Scientist: The target is a UPF0033 domain-containing protein from Streptomycetaceae: MTAPNSVTPDLTVDGTGLLCVQLLLRLRAQIADLPAGAVVHIHTTDPAAPLDLPAWCHLTGHEYLGPVPSPAPDREVYALRLTSAPVRTRPGRPWHPDPTPTPTPAPTTTPPTPTPTEDAN

The starting antibody Fv has heavy (HC) and light (LC) chains, each numbered sequentially: VH: EVQLVQSGAEVKKPGSSVKVSCKASGGTDSNYSLSWVRQAPGQGLEWMGVIMPYYKSQNYAQKFQGRVTITADESTSTAYMELSSLRSEDTAVYYCARLPQGPLGGLAFHYWGQGTLVTVSS VL: NFMLTQPHSVSESPGKTVTISCTRSLGDIGDSFVQWYQQRPGSAPTTVIYDDSNRPSGVPDRFSGSIDSSSNSASLTISGLKTEDEADYYCQSYDYGVRSRVFGGGTKLTVL

Folding the sequences together gives this model.
């Protein structure tokens, strides 16, 4: 048995048929509500994705986890893990850091626990 | 097709709290995003916050931080929004709203509850 | 934190075309996808456009969405207006800086 090189994703983003800028705009939109530590799988047909996704992760501070097994021969799948304080990119320019100071991020007020009712109060 | 059914209208006094429920039916999975949006009489829509129940993760609009609490009970497929220290300007219809199933739409609310009128009067 | 500004009201005759604008105050309109919602009196909103220009299943193709970077705005265009199109319309975008959804102020469409 090969070691798991894929983690069960918290979200799968279907970026098939999208080129680099549009892929990243969809990725940003799909992860908007996810907390830090979430694992995202990106399905893509863009041959530049194995260069673009690690570069974007380096720029934003997200953790690039690398390629994972694809469920279909017509696409590749890549994984990343979200960070708590990512560097924002400029509006409409996902490759350019936004130099404006980030406001205090919306807090994740409760760490994960095995008993959700204790955290709801 | 997901359907969202909310609790009935409430009348509250200033300074009290209200808790509105939103029950989902029809093919709901556990990995979803549910938001609360309110609308004062004759006014526009205002986003209050979101819960992702699988992650036990909430995020609130800055305006409501400290007054709003959003929770979910996955055993009953029910989300709740509690707003405290009520004022007359909190009089509004409160909607729960969910994204479409899967990753399409990302930011768009496709499923809406019927709304719950909360009236705050002295 | 940015705002989305819509005209308060617009009106047009049946069969004609109307365009409702949604102008972003800070940052670029193209930074985040824009959604459009229709709200008839007494009803919850429904999505008519998502991700700038896509229609959900069941929304007629006479509804279209577009982005204009030069005016920093999004537009909802409704052609072949019908009396059932009379409603309030809201644009919505996302502010990644504060992780919040932002609605426009709404536009009342009257079909005369």
């Amino acid at each position: 048995m090969t070691a798991p090189n894929s983690v069960t994703p918290d979200l799968t983003v279907d970026g098939t048929g999208l080129l680099c800028v549009q892929l990243l705009l969809r990725l940003r939109a799909q992860i908007a509500d996810l907390p830090a530590g979430a694992v995202v799988h990106i399905h893509t047909t863009d041959p530049a994705a194995p260069l673009d996704l690690p570069a974007w992760c380096h720029l934003t501070g997200h953790e690039y986890l690398g390629p994972v097994p694809s469920p279909a021969p017509d696409r590749e799948v890549y994984a990343l893990r979200l960070t708590s304080a990512p560097v924002r990119t400029r509006p409409g320019r996902p490759w350019h850091p936004d130099p404006t100071p980030t406001p205090t991020p919306a807090p994740t007020t409760t760490p994960p626990t095995p008993t959700p009712t204790e955290d709801a109060n | 097709e997901v359907q969202l059914v909310q609790s009935g209208a409430e009348v509250k006094k200033p300074g009290s709290s209200v808790k509105v429920s939103c029950k989902a039916s029809g093919g709901t999975d556990s990995n979803y995003s549910l938001s609360w949006v309110r609308q004062a009489p004759g006014q526009g829509l205002e986003w209050m916050g979101v819960i992702m129940p699988y992650y036990k993760s909430q995020n609130y609009a800055q305006k409501f931080q400290g007054r709003v609490t959003i929770t979910a009970d996955e055993s009953t497929s029910t989300a709740y929004m509690e707003l405290s220290s009520l004022r007359s300007e909190d009089t509004a219809v409160y909607y729960c709203a969910r994204l479409p199933q899967g990753p399409l739409g990302g930011l768009a609310f496709h499923y809406w509850g019927q709304g719950t009128l909360v009236t705050v009067s002295s | 934190n940015f705002m989305l500004t819509q005209p308060h009201s617009v009106s047009e005759s049946p069969g004609k075309t109307v365009t409702i604008s949604c102008t972003r105050s800070l940052g670029d309109i193209g930074d985040s996808f824009v959604q459009w919602y229709q709200q008839r009196p007494g009803s919850a909103p429904t999505t008519v456009i998502y991700d700038d220009s896509n229609r959900p299943s069941g929304v007629p193709d006479r509804f279209s969405g577009s982005i204009d970077s030069s005016s920093n705005s999004a537009s909802l265009t409704i052609s072949g207006l019908k009396t059932e199109d009379e409603a309030d319309y809201y644009c919505q975008s996302y502010d990644y800086g504060v992780r919040s959804r932002v609605f426009g102020g709404g536009t009342k469409l009257t079909v005369l």

All structures and binding outcomes here are computed, not measured.

What does HC M52W do?

Colleague: Predicted binding is greatly reduced. HC M52, in CDR-H2, rests against target D33 and L34, and with tryptophan the complex cannot be modelled reliably. The rigid ring may be too large for a space that flexible methionine fits.

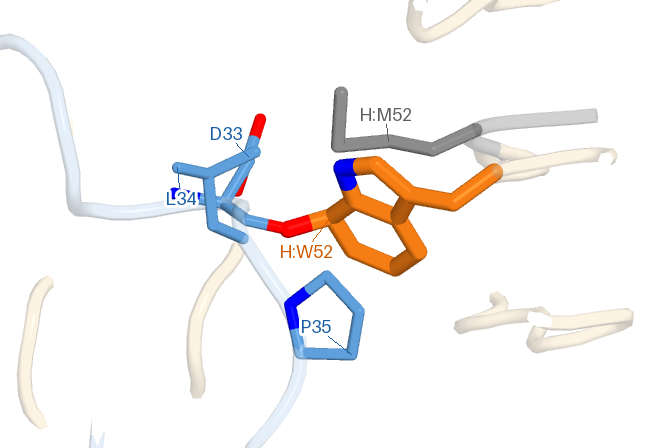
HC M52W with target D33, L34 and P35, showing the old side chain in gray, the new in orange and target residues in blue. These views use one predicted model apiece and draw its polar contacts as dashes; a bond that most other predictions lack is treated as absent in the text.

Scientist: What about HC G106L, in CDR-H3?

Colleague: That design is far inferior by the score. The glycine only grazes target A29 and Q30, and the leucine version has no dependable placement. Perhaps there is no room for a side chain, or the loop needs glycine's backbone freedom.

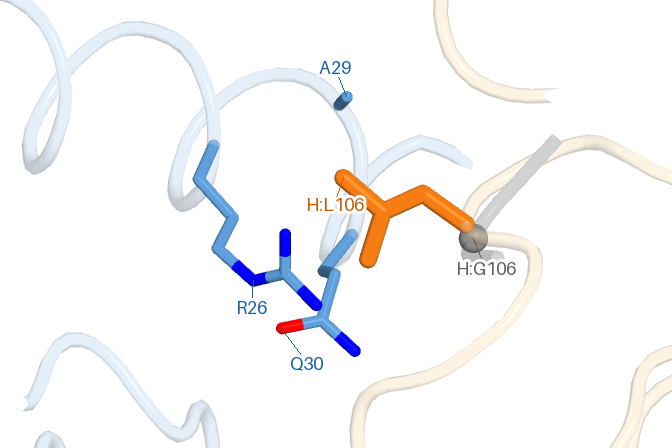
HC G106L beside target R26, A29 and Q30.

Scientist: How do HC S57L, LC G30H and LC Y94W fare together?

Colleague: Predicted affinity decreases sharply. In the starting design, still our reference, HC S57 touches target P35, LC G30 skims target L25 and G92, and LC Y94 lies against target A32 and hydrogen-bonds to its backbone. All three replacements add bulk, but without a trustworthy structure or separate results, none can be singled out.

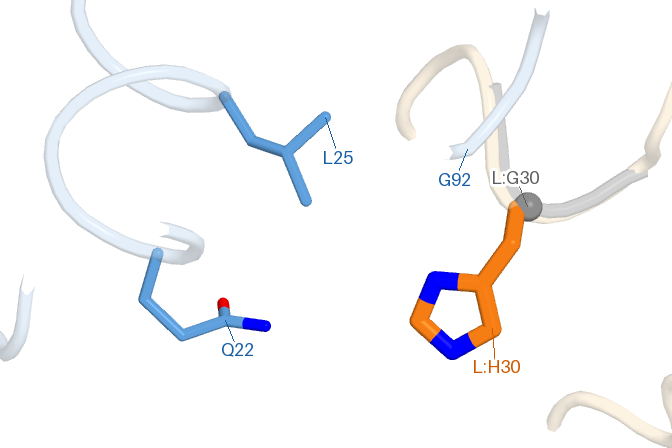
LC G30H, overlaid on the earlier pose, with target Q22, L25 and G92.

Scientist: And HC N31K, in CDR-H1?

Colleague: It is a poorer predicted binder than the reference. The asparagine hydrogen-bonds to the backbone of target D10. The lysine design's position is too uncertain to say what becomes of that bond.

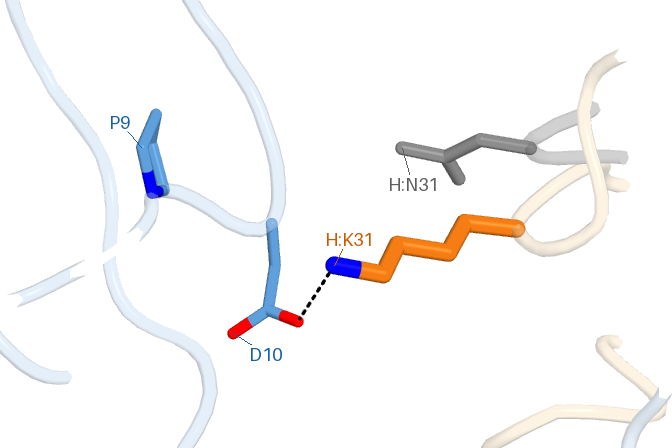
HC N31K near target P9 and D10.

Scientist: What happens with HC S57Y?

Colleague: The design is expected to be a much weaker binder. The small CDR-H2 serine sits against target P35, whereas tyrosine yields no convincing bound arrangement. Crowding beside the proline is a plausible cause.

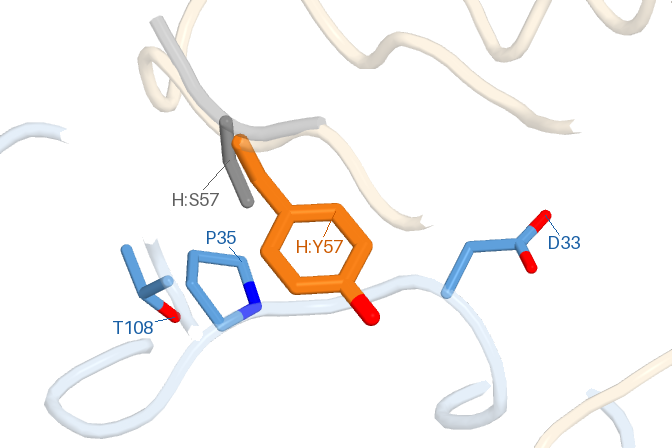
HC S57Y, overlaid on the earlier pose, with target D33, P35 and T108.

Scientist: What does LC D51E do in CDR-L2?

Colleague: Predicted affinity increases, and this becomes the reference. Aspartate hardly reaches R26 on the target's helix, while glutamate, one methylene longer, forms a salt bridge with it. The binder shifts, losing the HC Y55 bond to the target D10 backbone, the HC S57 contact with target P35 and the LC D31 salt bridge to target R28. The new charge pair seems to outweigh those losses.

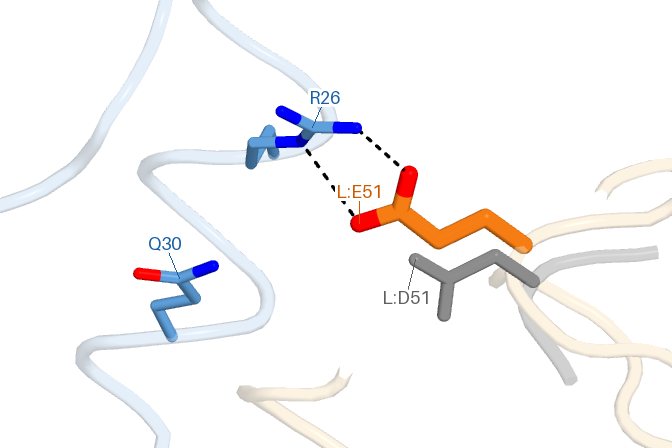
LC D51E with target R26 and Q30.

Scientist: On that background, what about HC Y55M, HC S57M and LC Y94K?

Colleague: Predicted binding is reduced by a wide margin. In the reference, HC Y55 still hydrogen-bonds to target D10 and lies across D10, L34 and P35. LC Y94 meets target A32, and HC S57 has no lasting partner. The new design cannot be placed reliably. Removing two aromatic rings could be costly, though the changes are not separated.

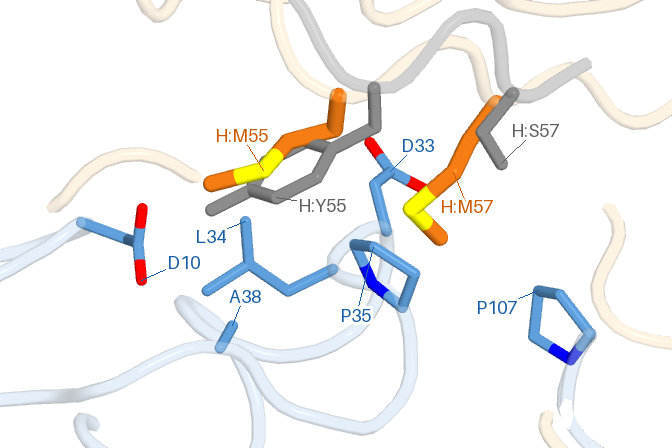
HC Y55M and HC S57M, overlaid on the earlier pose, with target D10, D33, L34 and P35.

Scientist: And HC Y55F alone?

Colleague: It is superior by the score and is carried forward with LC D51E. Without the hydroxyl, this CDR-H2 ring loses its hydrogen bond, but it still covers target D10, L34 and P35 and now reaches A38. As the binder repositions, neighboring HC Y54 contacts target D10 and hydrogen-bonds to it. The ring therefore appears to be the useful part at HC 55.

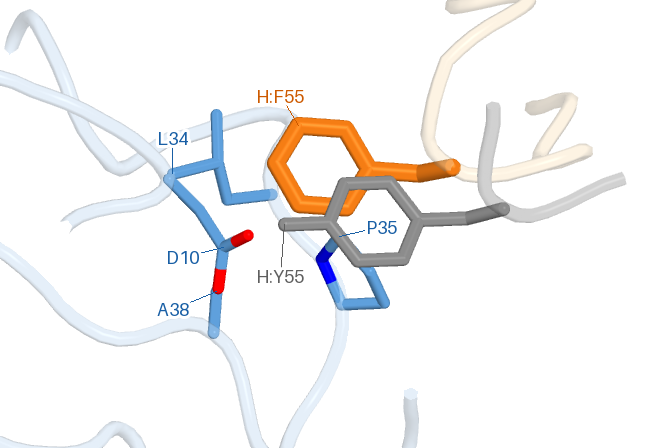
HC Y55F among target D10, L34, P35 and A38.

Scientist: What comes of combining HC L107E, LC D31M and LC R99K?

Colleague: They give a far poorer predicted binder. Beforehand, HC L107 touches target A29, LC D31 touches target P91, and LC R99 hydrogen-bonds to the backbone of target A32. Afterward, no credible complex emerges. Putting a carboxylate against alanine's methyl group could be unfavorable, but the other changes may contribute.

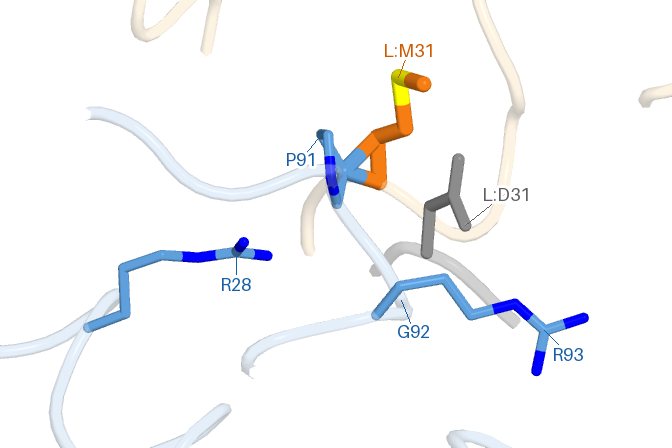
LC D31M with target R28, P91, G92 and R93.

Scientist: How about LC Y96N, in CDR-L3?

Colleague: Predicted affinity decreases steeply. Tyrosine lies against target R28 and A32, whereas asparagine only brushes R28, and the binder moves. A short amide probably cannot replace the broad surface that the ring offers the helix.

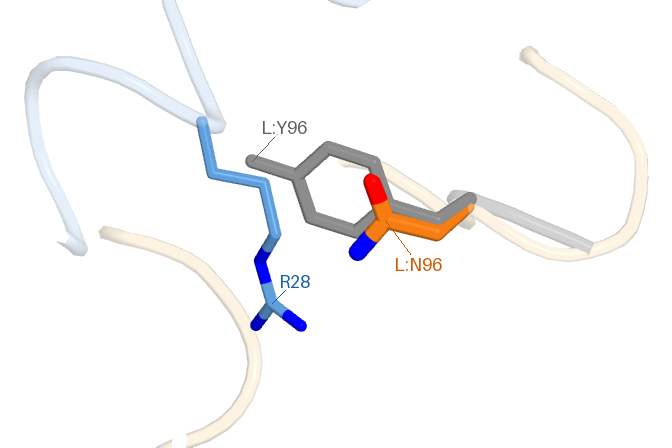
LC Y96N and target R28, with the earlier binder overlaid on the new pose.

Scientist: What does LC G30N do in CDR-L1?

Colleague: Predicted binding is essentially unchanged, so the reference stays. Glycine makes glancing contact with target G92, and asparagine does the same with P91 and G92. The salt bridge between LC D31 and target R28 returns, without an evident net benefit.

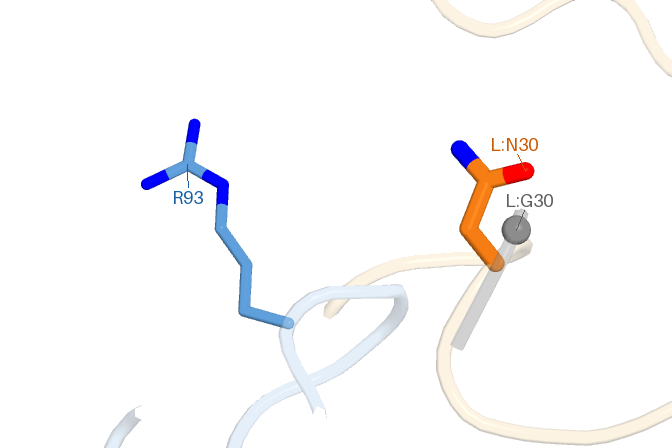
LC G30N near target R93.

Scientist: And LC G30A?

Colleague: It is about level with the reference by the score, and glycine is kept. Alanine also just skims target P91 and G92, compared with G92 alone for glycine. This position seems peripheral enough to accept a small side chain.

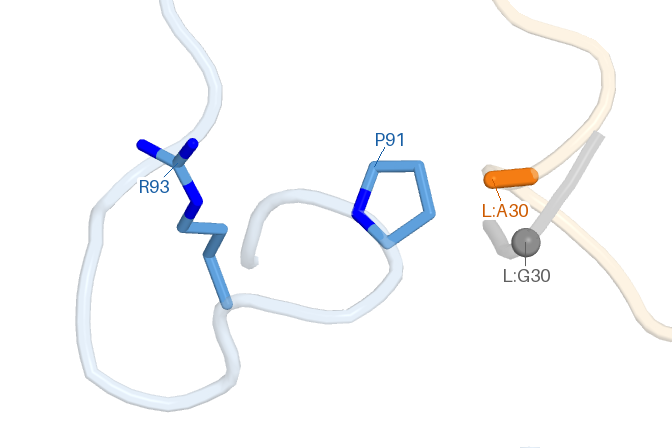
LC G30A near target P91 and R93.

Scientist: What about HC N31K, HC L104D and LC R99K together?

Colleague: This design is expected to be a stronger binder, and all three changes enter the reference. HC K31 hydrogen-bonds to the backbones of target P9 and D10 and rests against D10, where asparagine bonded only to D10. HC 104, in CDR-H3, has no persistent target contact either way. LC 99 gives up its bond to the target A32 backbone for faint contact with target E118 and D119.

The pose also adjusts. LC Y96 gains a hydrogen bond to the backbone of target A29, while HC Y54 leaves target D10 and HC F55 leaves target A38. This comparison alone cannot assign the credit.

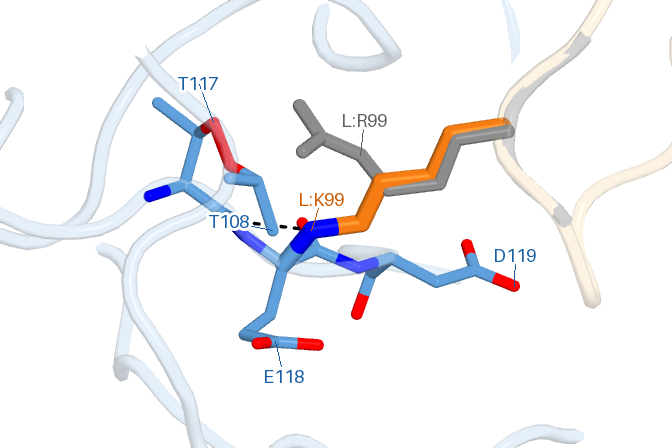
LC R99K with target T108, T117, E118 and D119, the earlier binder overlaid on the new pose.

Scientist: How does HC P103T fare in CDR-H3?

Colleague: Predicted binding is reduced. Proline has no stable target contact in the reference. With threonine, the backbone hydrogen-bonds to target Q30, and a shift returns HC S57 to target P35. These added contacts do not explain the result; proline's rigidity may help shape the loop.

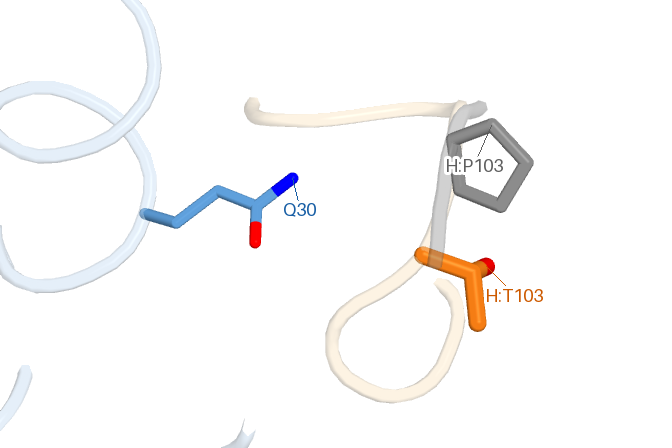
HC P103T beside target Q30.

Scientist: What if HC K31N restores the asparagine?

Colleague: That is inferior by the score, so lysine stays. Asparagine keeps the bond to the target D10 backbone but loses the bond to P9 and the packing against D10, although HC F55 regains target A38 as the binder moves. This isolates a benefit from lysine here. Since HC N31K lowers predicted affinity in the starting design, its value apparently depends on the surrounding changes.

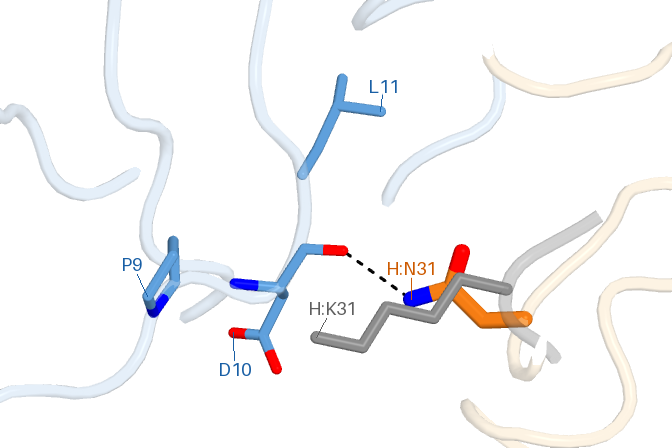
HC K31N with target P9, D10 and L11.

Scientist: And HC S33D with HC F55Y and LC K99R?

Colleague: Predicted affinity decreases greatly, and the bound geometry is uncertain. In the reference, HC S33 hydrogen-bonds to target D33, HC F55 covers target D10, L34 and P35, and LC K99 grazes target E118 and D119. Two changes restore starting residues, while the third would put one aspartate beside another. Repulsion is a reasonable suspicion, though HC S33D is not examined alone.

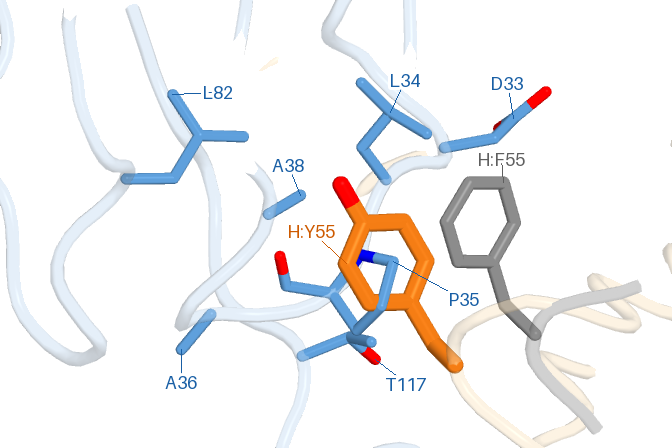
HC F55Y, overlaid on the earlier pose, with target D33, L34, P35 and A38.

Scientist: What does HC S57F do?

Colleague: It makes a much poorer predicted binder. Serine now only brushes target D33, whereas phenylalanine presses against it and the binder shifts. A nonpolar ring may crowd that acidic residue or disturb its polar partners. Crowding would also fit the tyrosine result.

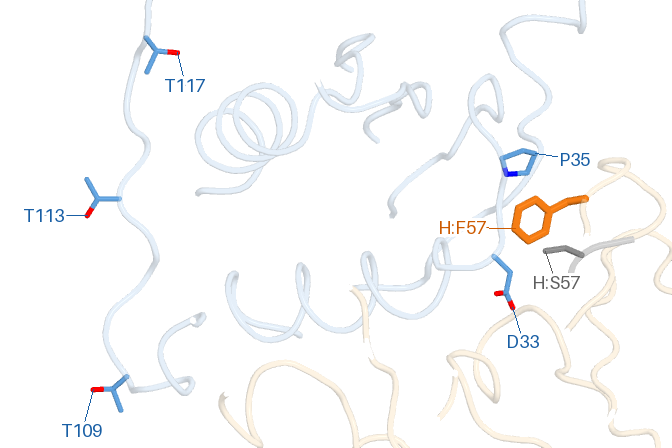
HC S57F with target D33, P35, T109, T113 and T117.

Scientist: Which design is best overall?

Colleague: The one carrying HC N31K, HC Y55F, HC L104D, LC D51E and LC R99K. It is far superior to the start by the score, with moderate confidence in its modelled interface: VH: EVQLVQSGAEVKKPGSSVKVSCKASGGTDSKYSLSWVRQAPGQGLEWMGVIMPYFKSQNYAQKFQGRVTITADESTSTAYMELSSLRSEDTAVYYCARLPQGPDGGLAFHYWGQGTLVTVSS VL: NFMLTQPHSVSESPGKTVTISCTRSLGDIGDSFVQWYQQRPGSAPTTVIYEDSNRPSGVPDRFSGSIDSSSNSASLTISGLKTEDEADYYCQSYDYGVKSRVFGGGTKLTVL

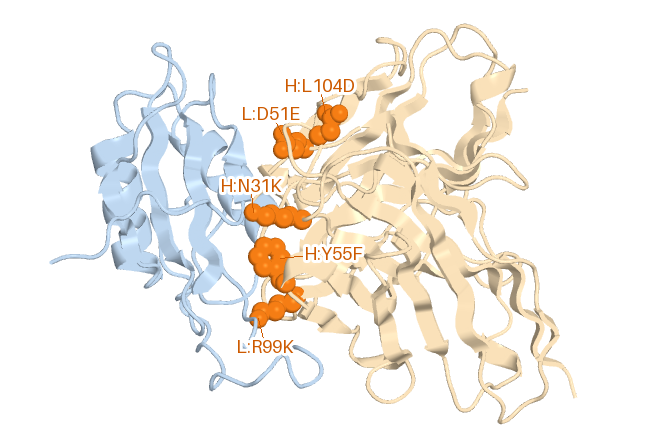
The whole final complex, with the target pale blue, the binder pale orange and side chains that differ from the start as orange spheres.

Scientist: So what does this target want from a binder?

Colleague: The predictions favor complementary charges around a set of nonpolar contacts. Glutamate at LC 51 reaches target R26, while LC R101 and the small, polar HC S33 engage target D33. LC F33, LC Y94, LC Y96 and HC L107 cover the target helix from L25 to A32, with the clearest evidence for the ring at LC 96. Methionine at HC 52 and phenylalanine at HC 55 suit the target loop around L34. Lysine at HC 31 suits the target backbone at P9 and D10, though only in the later background.

They disfavor bulky replacements at HC 52, HC 57 and HC 106, a short amide at LC 96, and threonine in place of HC P103. Acidic residues at HC 33 or HC 107 are suspect, but only from combined changes. LC 30 appears freer, with glycine, alanine and asparagine giving similar predicted binding.